Q: A phenylalanine sits on a loop of the target, NrdI from Bacillales, with a 75-residue helical minibinder modelled against it. What surrounds that ring?

The target is MVKLLTVYDSLTGNVQRFVDKLDMKSIKITPDLIVHEPFVLITYTTGFGEVPKSVDRFLSLNNKNIKGVIGSGNMNWGKFFCGAAETISKQYEVPLLHKFELSGNKKDVEKIKQEALNIV

The starting binder is GVFEEIFSLLKKLKTDSQFDKITSLLEKNKKELKKNPEIIRRFLSALRSAKDVNEKHKKVFISYFEQELIIIANN

Structure prediction before any mutation:
Amino acid sequence: MVKLLTVYDSLTGNVQRFVDKLDMKSIKITPDLIVHEPFVLITYTTGFGEVPKSVDRFLSLNNKNIKGVIGSGNMNWGKFFCGAAETISKQYEVPLLHKFELSGNKKDVEKIKQEALNIV
Amino acid sequence: GVFEEIFSLLKKLKTDSQFDKITSLLEKNKKELKKNPEIIRRFLSALRSAKDVNEKHKKVFISYFEQELIIIANN
């Protein structure tokens, strides 16, 4: 099975804790990161449904290889829940693979591993 | 100015129309707001002490302002 790269960023630790549970090849966004292979993105949401600046910058440099997006959020945000992932899916015409709350649970991990098999 | 208007609206937050007005004002002024974490702390204090307001809307704005303070601190 080809291992699919997961690219992510985390603000409050929720995405980081999820990625640690996911146990897949992963890399955290840095300002100059360039990715030369297919990947899925895991992102949180800022503002009122906005894409984090770090994620937006990364995608401006790396949009050729994105194969899907996953959102982490908090239901307290109401209609803005996982709005960054929604926006990215529309902007880059990639599937929104999954949305999960906070650091996610076992079902969220299983769903993403299943979706990763469909991408390769 | 506009931050005093937002402060006033947050204290009487009940309707969806009031919610939408506040989000619009915050988005229009987000650059200046990010330069002023003291104003953000005042907004949080007002929200946390507010009574007889829509609790769902209150939670959204508390989450927003808390996140903004974290972002500012990480810069």

A: The ring is target F48. Binder T23 and L26 on helix 2, and F61 and Y64 on helix 4, gather around it. Helix 4 also meets target L11, N76 and W77. Structures and outcomes here are all computed, so each effect on binding is a model's presumably sensible guess, not a measurement.

Q: Take F19W+S63Y+N74L. Binder F19 on helix 2 and S63 on helix 4 have no steady contact, and binder N74 grazes target L11.

A: This mutant is far less likely to bind, by the model, and cannot be placed reliably. The larger rings may crowd the interface, but no substitution can be singled out.

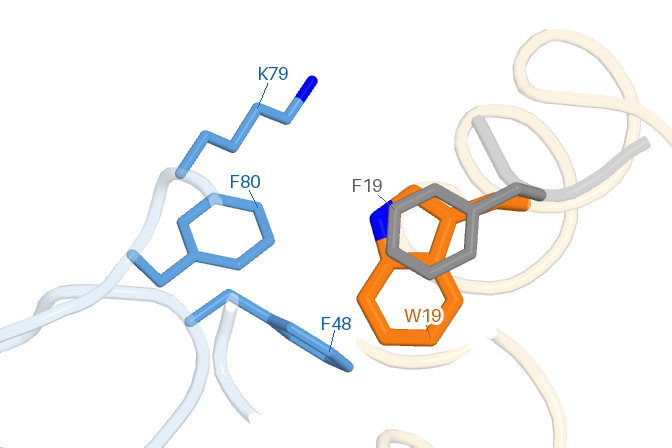
F19W is laid onto the earlier pose near target F48, K79 and F80, with the old side chain gray, the new orange and target residues blue. The close-ups each come from a single predicted structure, whose polar contacts are dashed; the text goes by what most predictions agree on, which may be fewer bonds.

Q: What about T23F+E27W? T23 touches target F48, and E27 lies near the like-charged target E50.

A: The pair is predicted to be very harmful, leaving no dependable pose. Two big aromatics may not fit beside the target's ring.

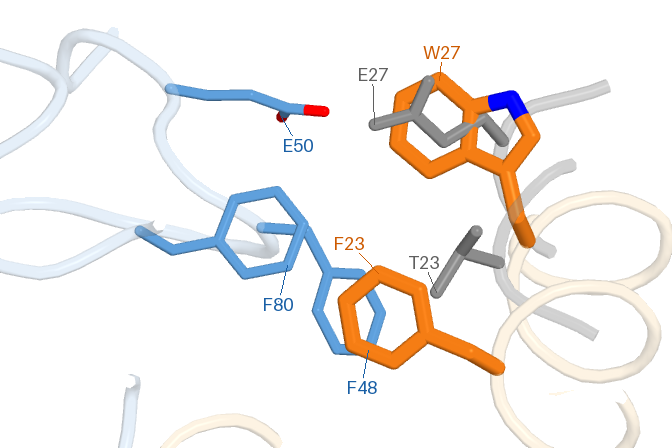
T23F+E27W is shown with target F48, E50 and F80.

Q: G1S+K56S+S63A changes the first residue and two on helix 4, none in steady contact.

A: By the model, it is more likely to bind, and it becomes the reference, the design to beat. A63 rests on target W77, and binder K59, V60 and Q67 gain contacts with target N76, F80 and W77, respectively. A methyl plausibly suits the indole better than a hydroxyl does, though the three substitutions share the credit.

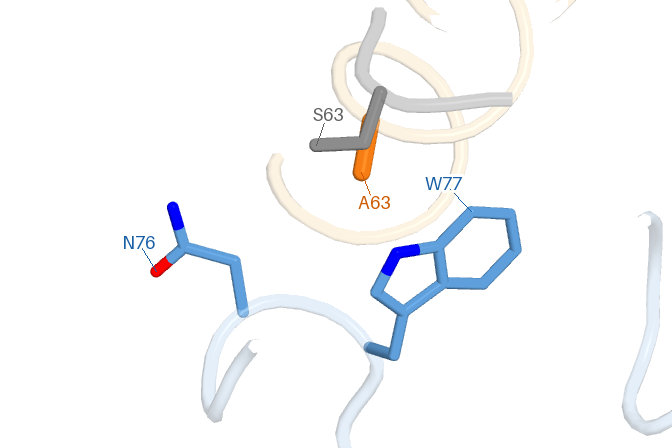
S63A is shown with target N76 and W77.

Q: And A63W+Y64T? A63 touches target W77, while Y64 lies against target G47, F48 and W77.

A: Binding becomes far less likely, by the model, and the placement is uncertain. Threonine probably cannot cover what tyrosine does, and tryptophan may be too large at 63.

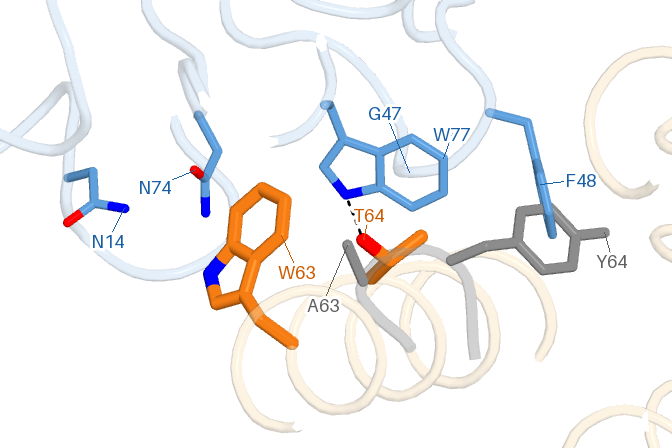
A63W+Y64T is shown with target N14, G47, F48, N74 and W77.

Q: On helix 2, D20 brushes target K79 and K30 forms a salt bridge with target E50. What does D20H+K30N do?

A: It is predicted to be harmful. H20 still only brushes K79, and N30 has no steady partner. Binder V60 reaches target F48, but removing two charges that complement the target may cost more.

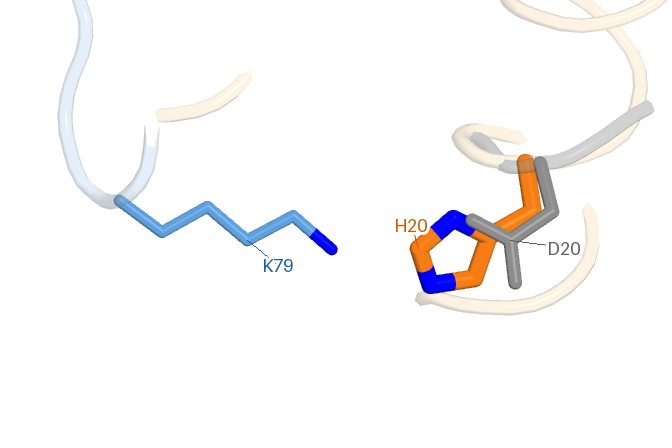
D20H is shown with target K79.

Q: Suppose K30R alone alters that bridge to target E50.

A: The prediction is harmless, with no real gain, so the reference stays. Arginine keeps the bridge, suggesting either positive side chain serves.

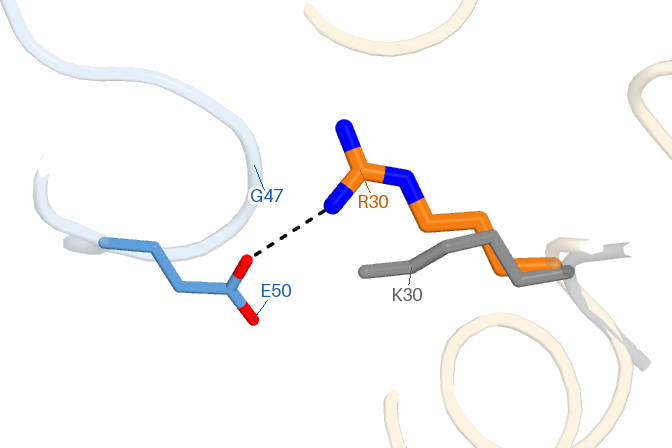
K30R is shown with target G47 and E50.

Q: In K59E+F61M, both on helix 4, the old residues touch target N76 and F48, respectively.

A: The model makes this mutant less likely to bind. M61 still meets F48, as V60 now does, but E59 hardly reaches N76 and binder Q67 leaves target W77. Either the lysine's reach or the ring-against-ring contact may be missed.

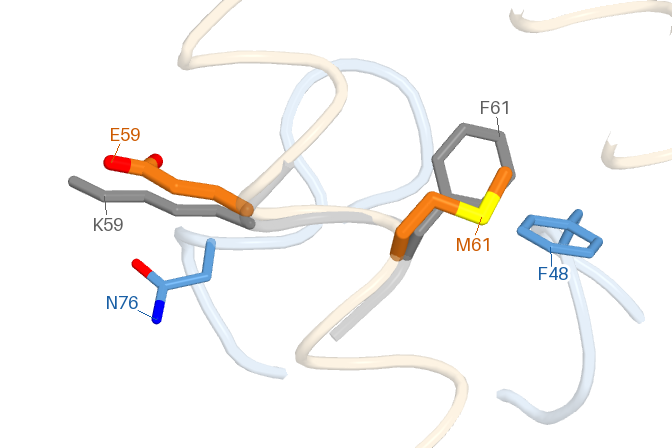
K59E+F61M is shown with target F48 and N76.

Q: How does Q67D+I70F fare? Q67 touches target L11, T46 and W77 and hydrogen-bonds to the backbone of T45 and G47; I70 touches target L11 and T12.

A: It is predicted to be severely harmful, with no trustworthy pose. Aspartate is shorter and lacks glutamine's hydrogen-bond donor, which could undo the backbone bonds. The bulkier F70 may contribute too.

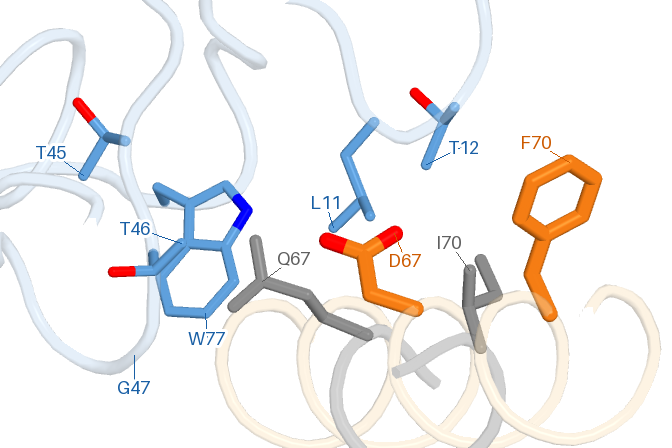
Q67D+I70F is shown with target L11, T12, T45, T46, G47 and W77.

Q: E27 lies against target F48, close to the negative E50. What of E27K?

A: It is predicted to be harmless but no real help, and is not kept. K27 still touches F48 and the like-charge pairing goes, so that repulsion seems to cost little.

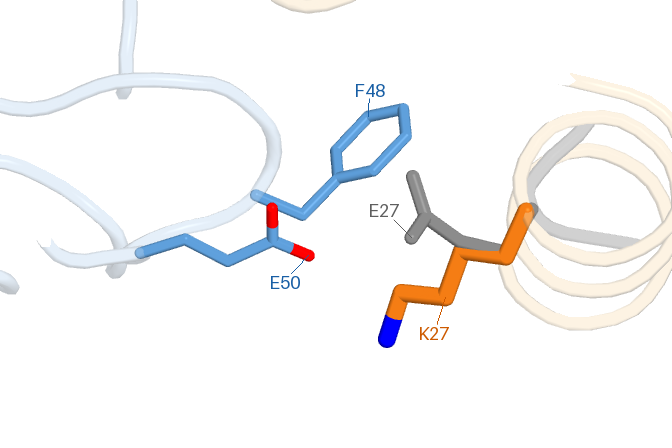
E27K is shown with target F48 and E50.

Q: And T23V+E27K, where both old residues touch target F48?

A: This mutant is more likely to bind, by the model, and is the new reference. Both contacts persist, and binder K34 no longer sits near the like-charged target K53. Since E27K alone changes little, valine probably makes the difference: it keeps threonine's shape but offers the ring a methyl instead of a hydroxyl.

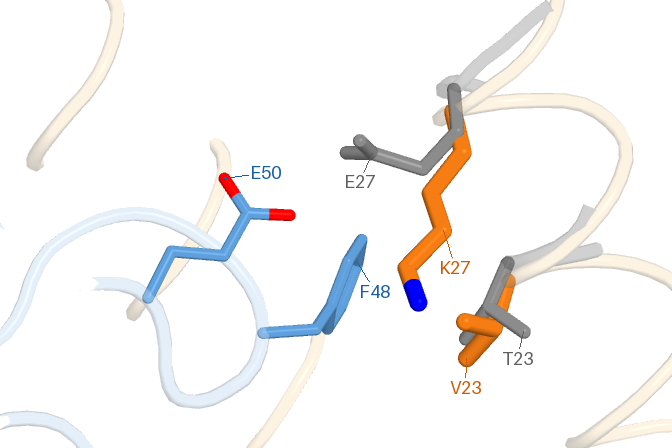
T23V+E27K is shown with target F48 and E50.

Q: What happens when V23L replaces that valine on target F48?

A: The substitution is predicted to be harmful. L23 reaches target F80 as well as F48, but binder D20 loses the salt bridge it makes to target K79 in the reference, and binder K59 leaves target N76. Leucine branches farther from the backbone and may push the neighbouring contacts apart.

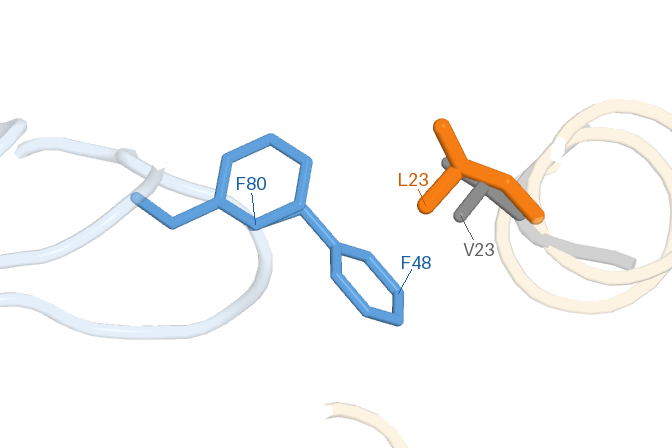
V23L is shown with target F48 and F80.

Q: Consider K27Y+A63L, with K27 on target F48 and A63 on target W77.

A: Together they make binding less likely, by the model. Y27 trades F48 for target E50, while L63 spans target N74, N76 and W77, and binder Q67 loses W77. Leaving F48 may be the cost, but this mutant cannot separate the two substitutions.

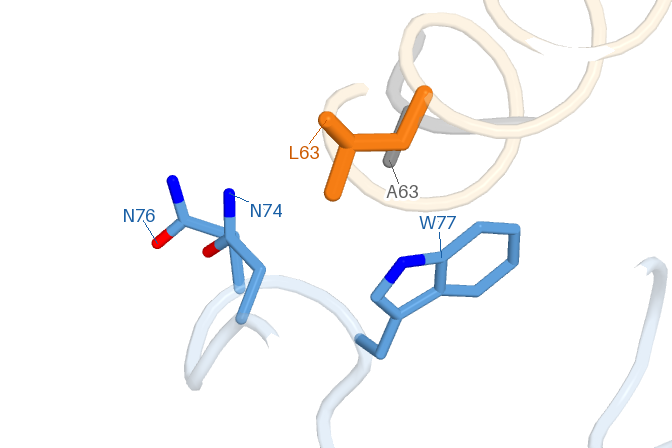
A63L is shown with target N74, N76 and W77.

Q: L26I+K59V+I70G alters residues that touch target F48, N76 and L11, in that order.

A: The predicted harm is large, and the model settles on no pose. Glycine removes the side chain covering L11 and tends to loosen helices, though the other two may also disturb the packing.

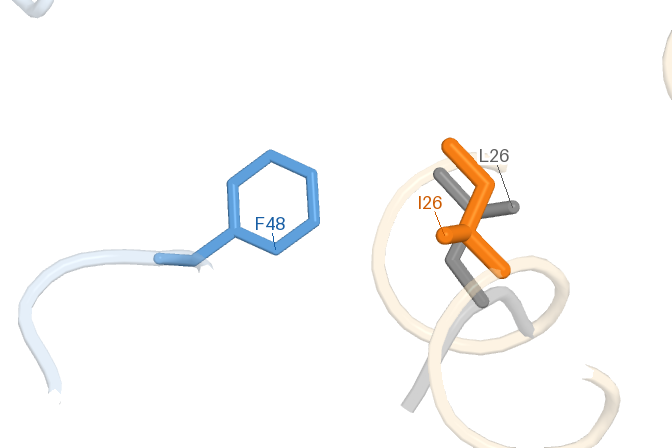
L26I is shown with target F48.

Q: Then D20N+F61D? D20 pairs with target K79, and F61 lies against target F48.

A: By the model, this mutant is much less likely to bind, and its position is unresolved. A charge in the oily cluster around F48 is presumably costly, and asparagine cannot keep the salt bridge.

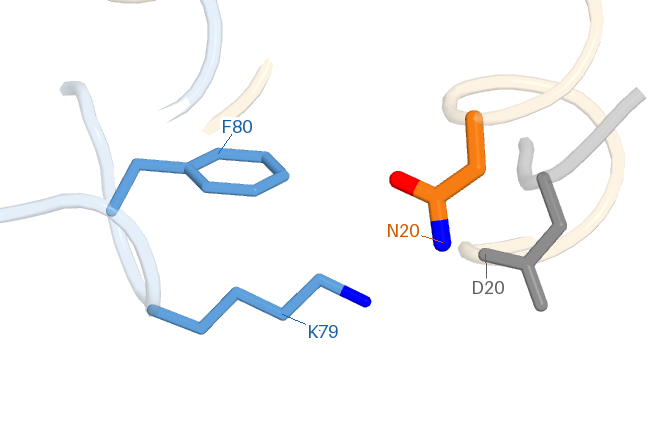
D20N is laid onto the earlier pose near target K79 and F80.

Q: In V23I+F43M, V23 touches target F48, while F43 on helix 3 has no steady target contact.

A: The pair is predicted to be helpful and is carried forward. I23 meets target F48 and F80, binder V60 gains F48, and M43 stays off the target. Unlike leucine, isoleucine adds reach while keeping valine's branch near the backbone, which may explain the fit. M43 could also act through the binder's fold.

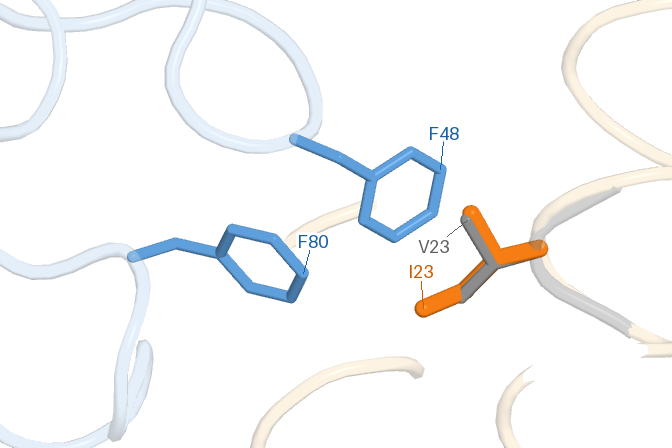
V23I is shown with target F48 and F80.

Q: What does A63L do alone, replacing the alanine on target W77?

A: It makes the binder more likely to bind, by the model, and joins the reference. L63 covers target N74, N76 and W77, apparently outweighing binder Q67's lost contact with W77. That points to K27Y as the trouble in the earlier pair, although the background now differs at 23 and 43.

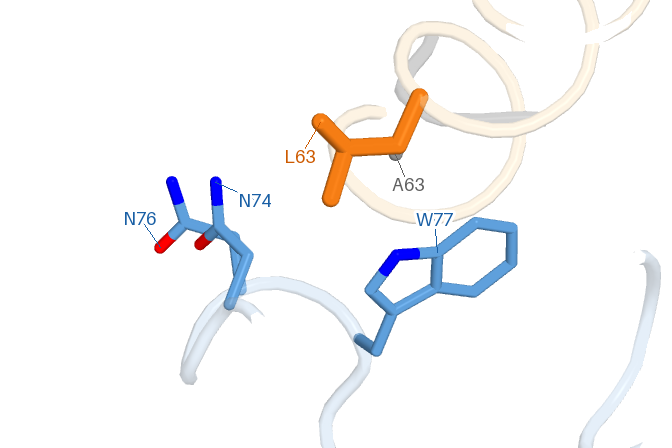
A63L is shown with target N74, N76 and W77.

Q: And F19Y+K30A+F61W? In the reference, F19 rests on target F80, K30 only skims target E50, and F61 touches target F48.

A: The combination is predicted to be very harmful, with no reliable arrangement of the chains. An added hydroxyl or a larger ring may upset the aromatic cluster, but the cause is not isolated.

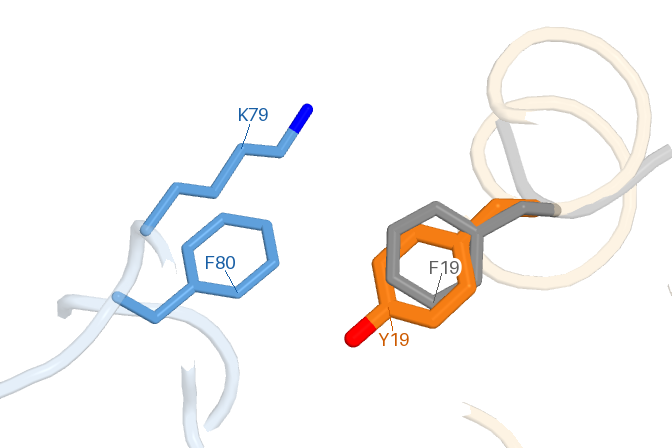
F19Y is shown with target K79 and F80.

Q: Which design comes out best?

A: The one carrying G1S+T23I+E27K+F43M+K56S+S63L. Its interface is confidently predicted, and by the model it is far more likely to bind than the starting binder.

Its sequence is SVFEEIFSLLKKLKTDSQFDKIISLLKKNKKELKKNPEIIRRMLSALRSAKDVNESHKKVFILYFEQELIIIANN

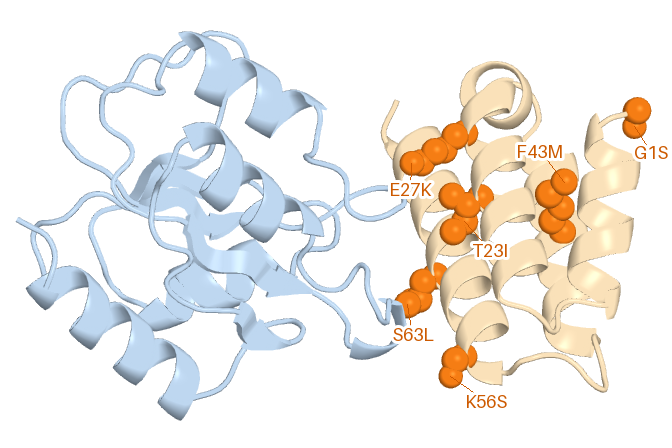
The final complex shows the target in pale blue, the binder in pale orange and side chains that differ from the start as orange spheres.

Q: So what does this target want from a binder?

A: The predictions favor a snug nonpolar pocket around target F48 and F80, made by binder F19, I23, L26, V60, F61 and Y64. Position 23 does best with a nonpolar side chain branched near the backbone. At 63, leucine suits target N74, N76 and W77, with binder K59 alongside. Binder Q67 supplies hydrogen bonds to the backbone of target T45 and G47, and binder I70 and I71 cover target L11. At the rim, an acid at 20 complements target K79, and lysine or arginine at 30 suits target E50, though that contact fades in the best design.

The predictions disfavor leucine at 23. On the weaker evidence of combined substitutions, they also argue against large new aromatics at 19, 23, 27, 61 or 63, a charge at 61, and shorter side chains at 64, 67 or 70.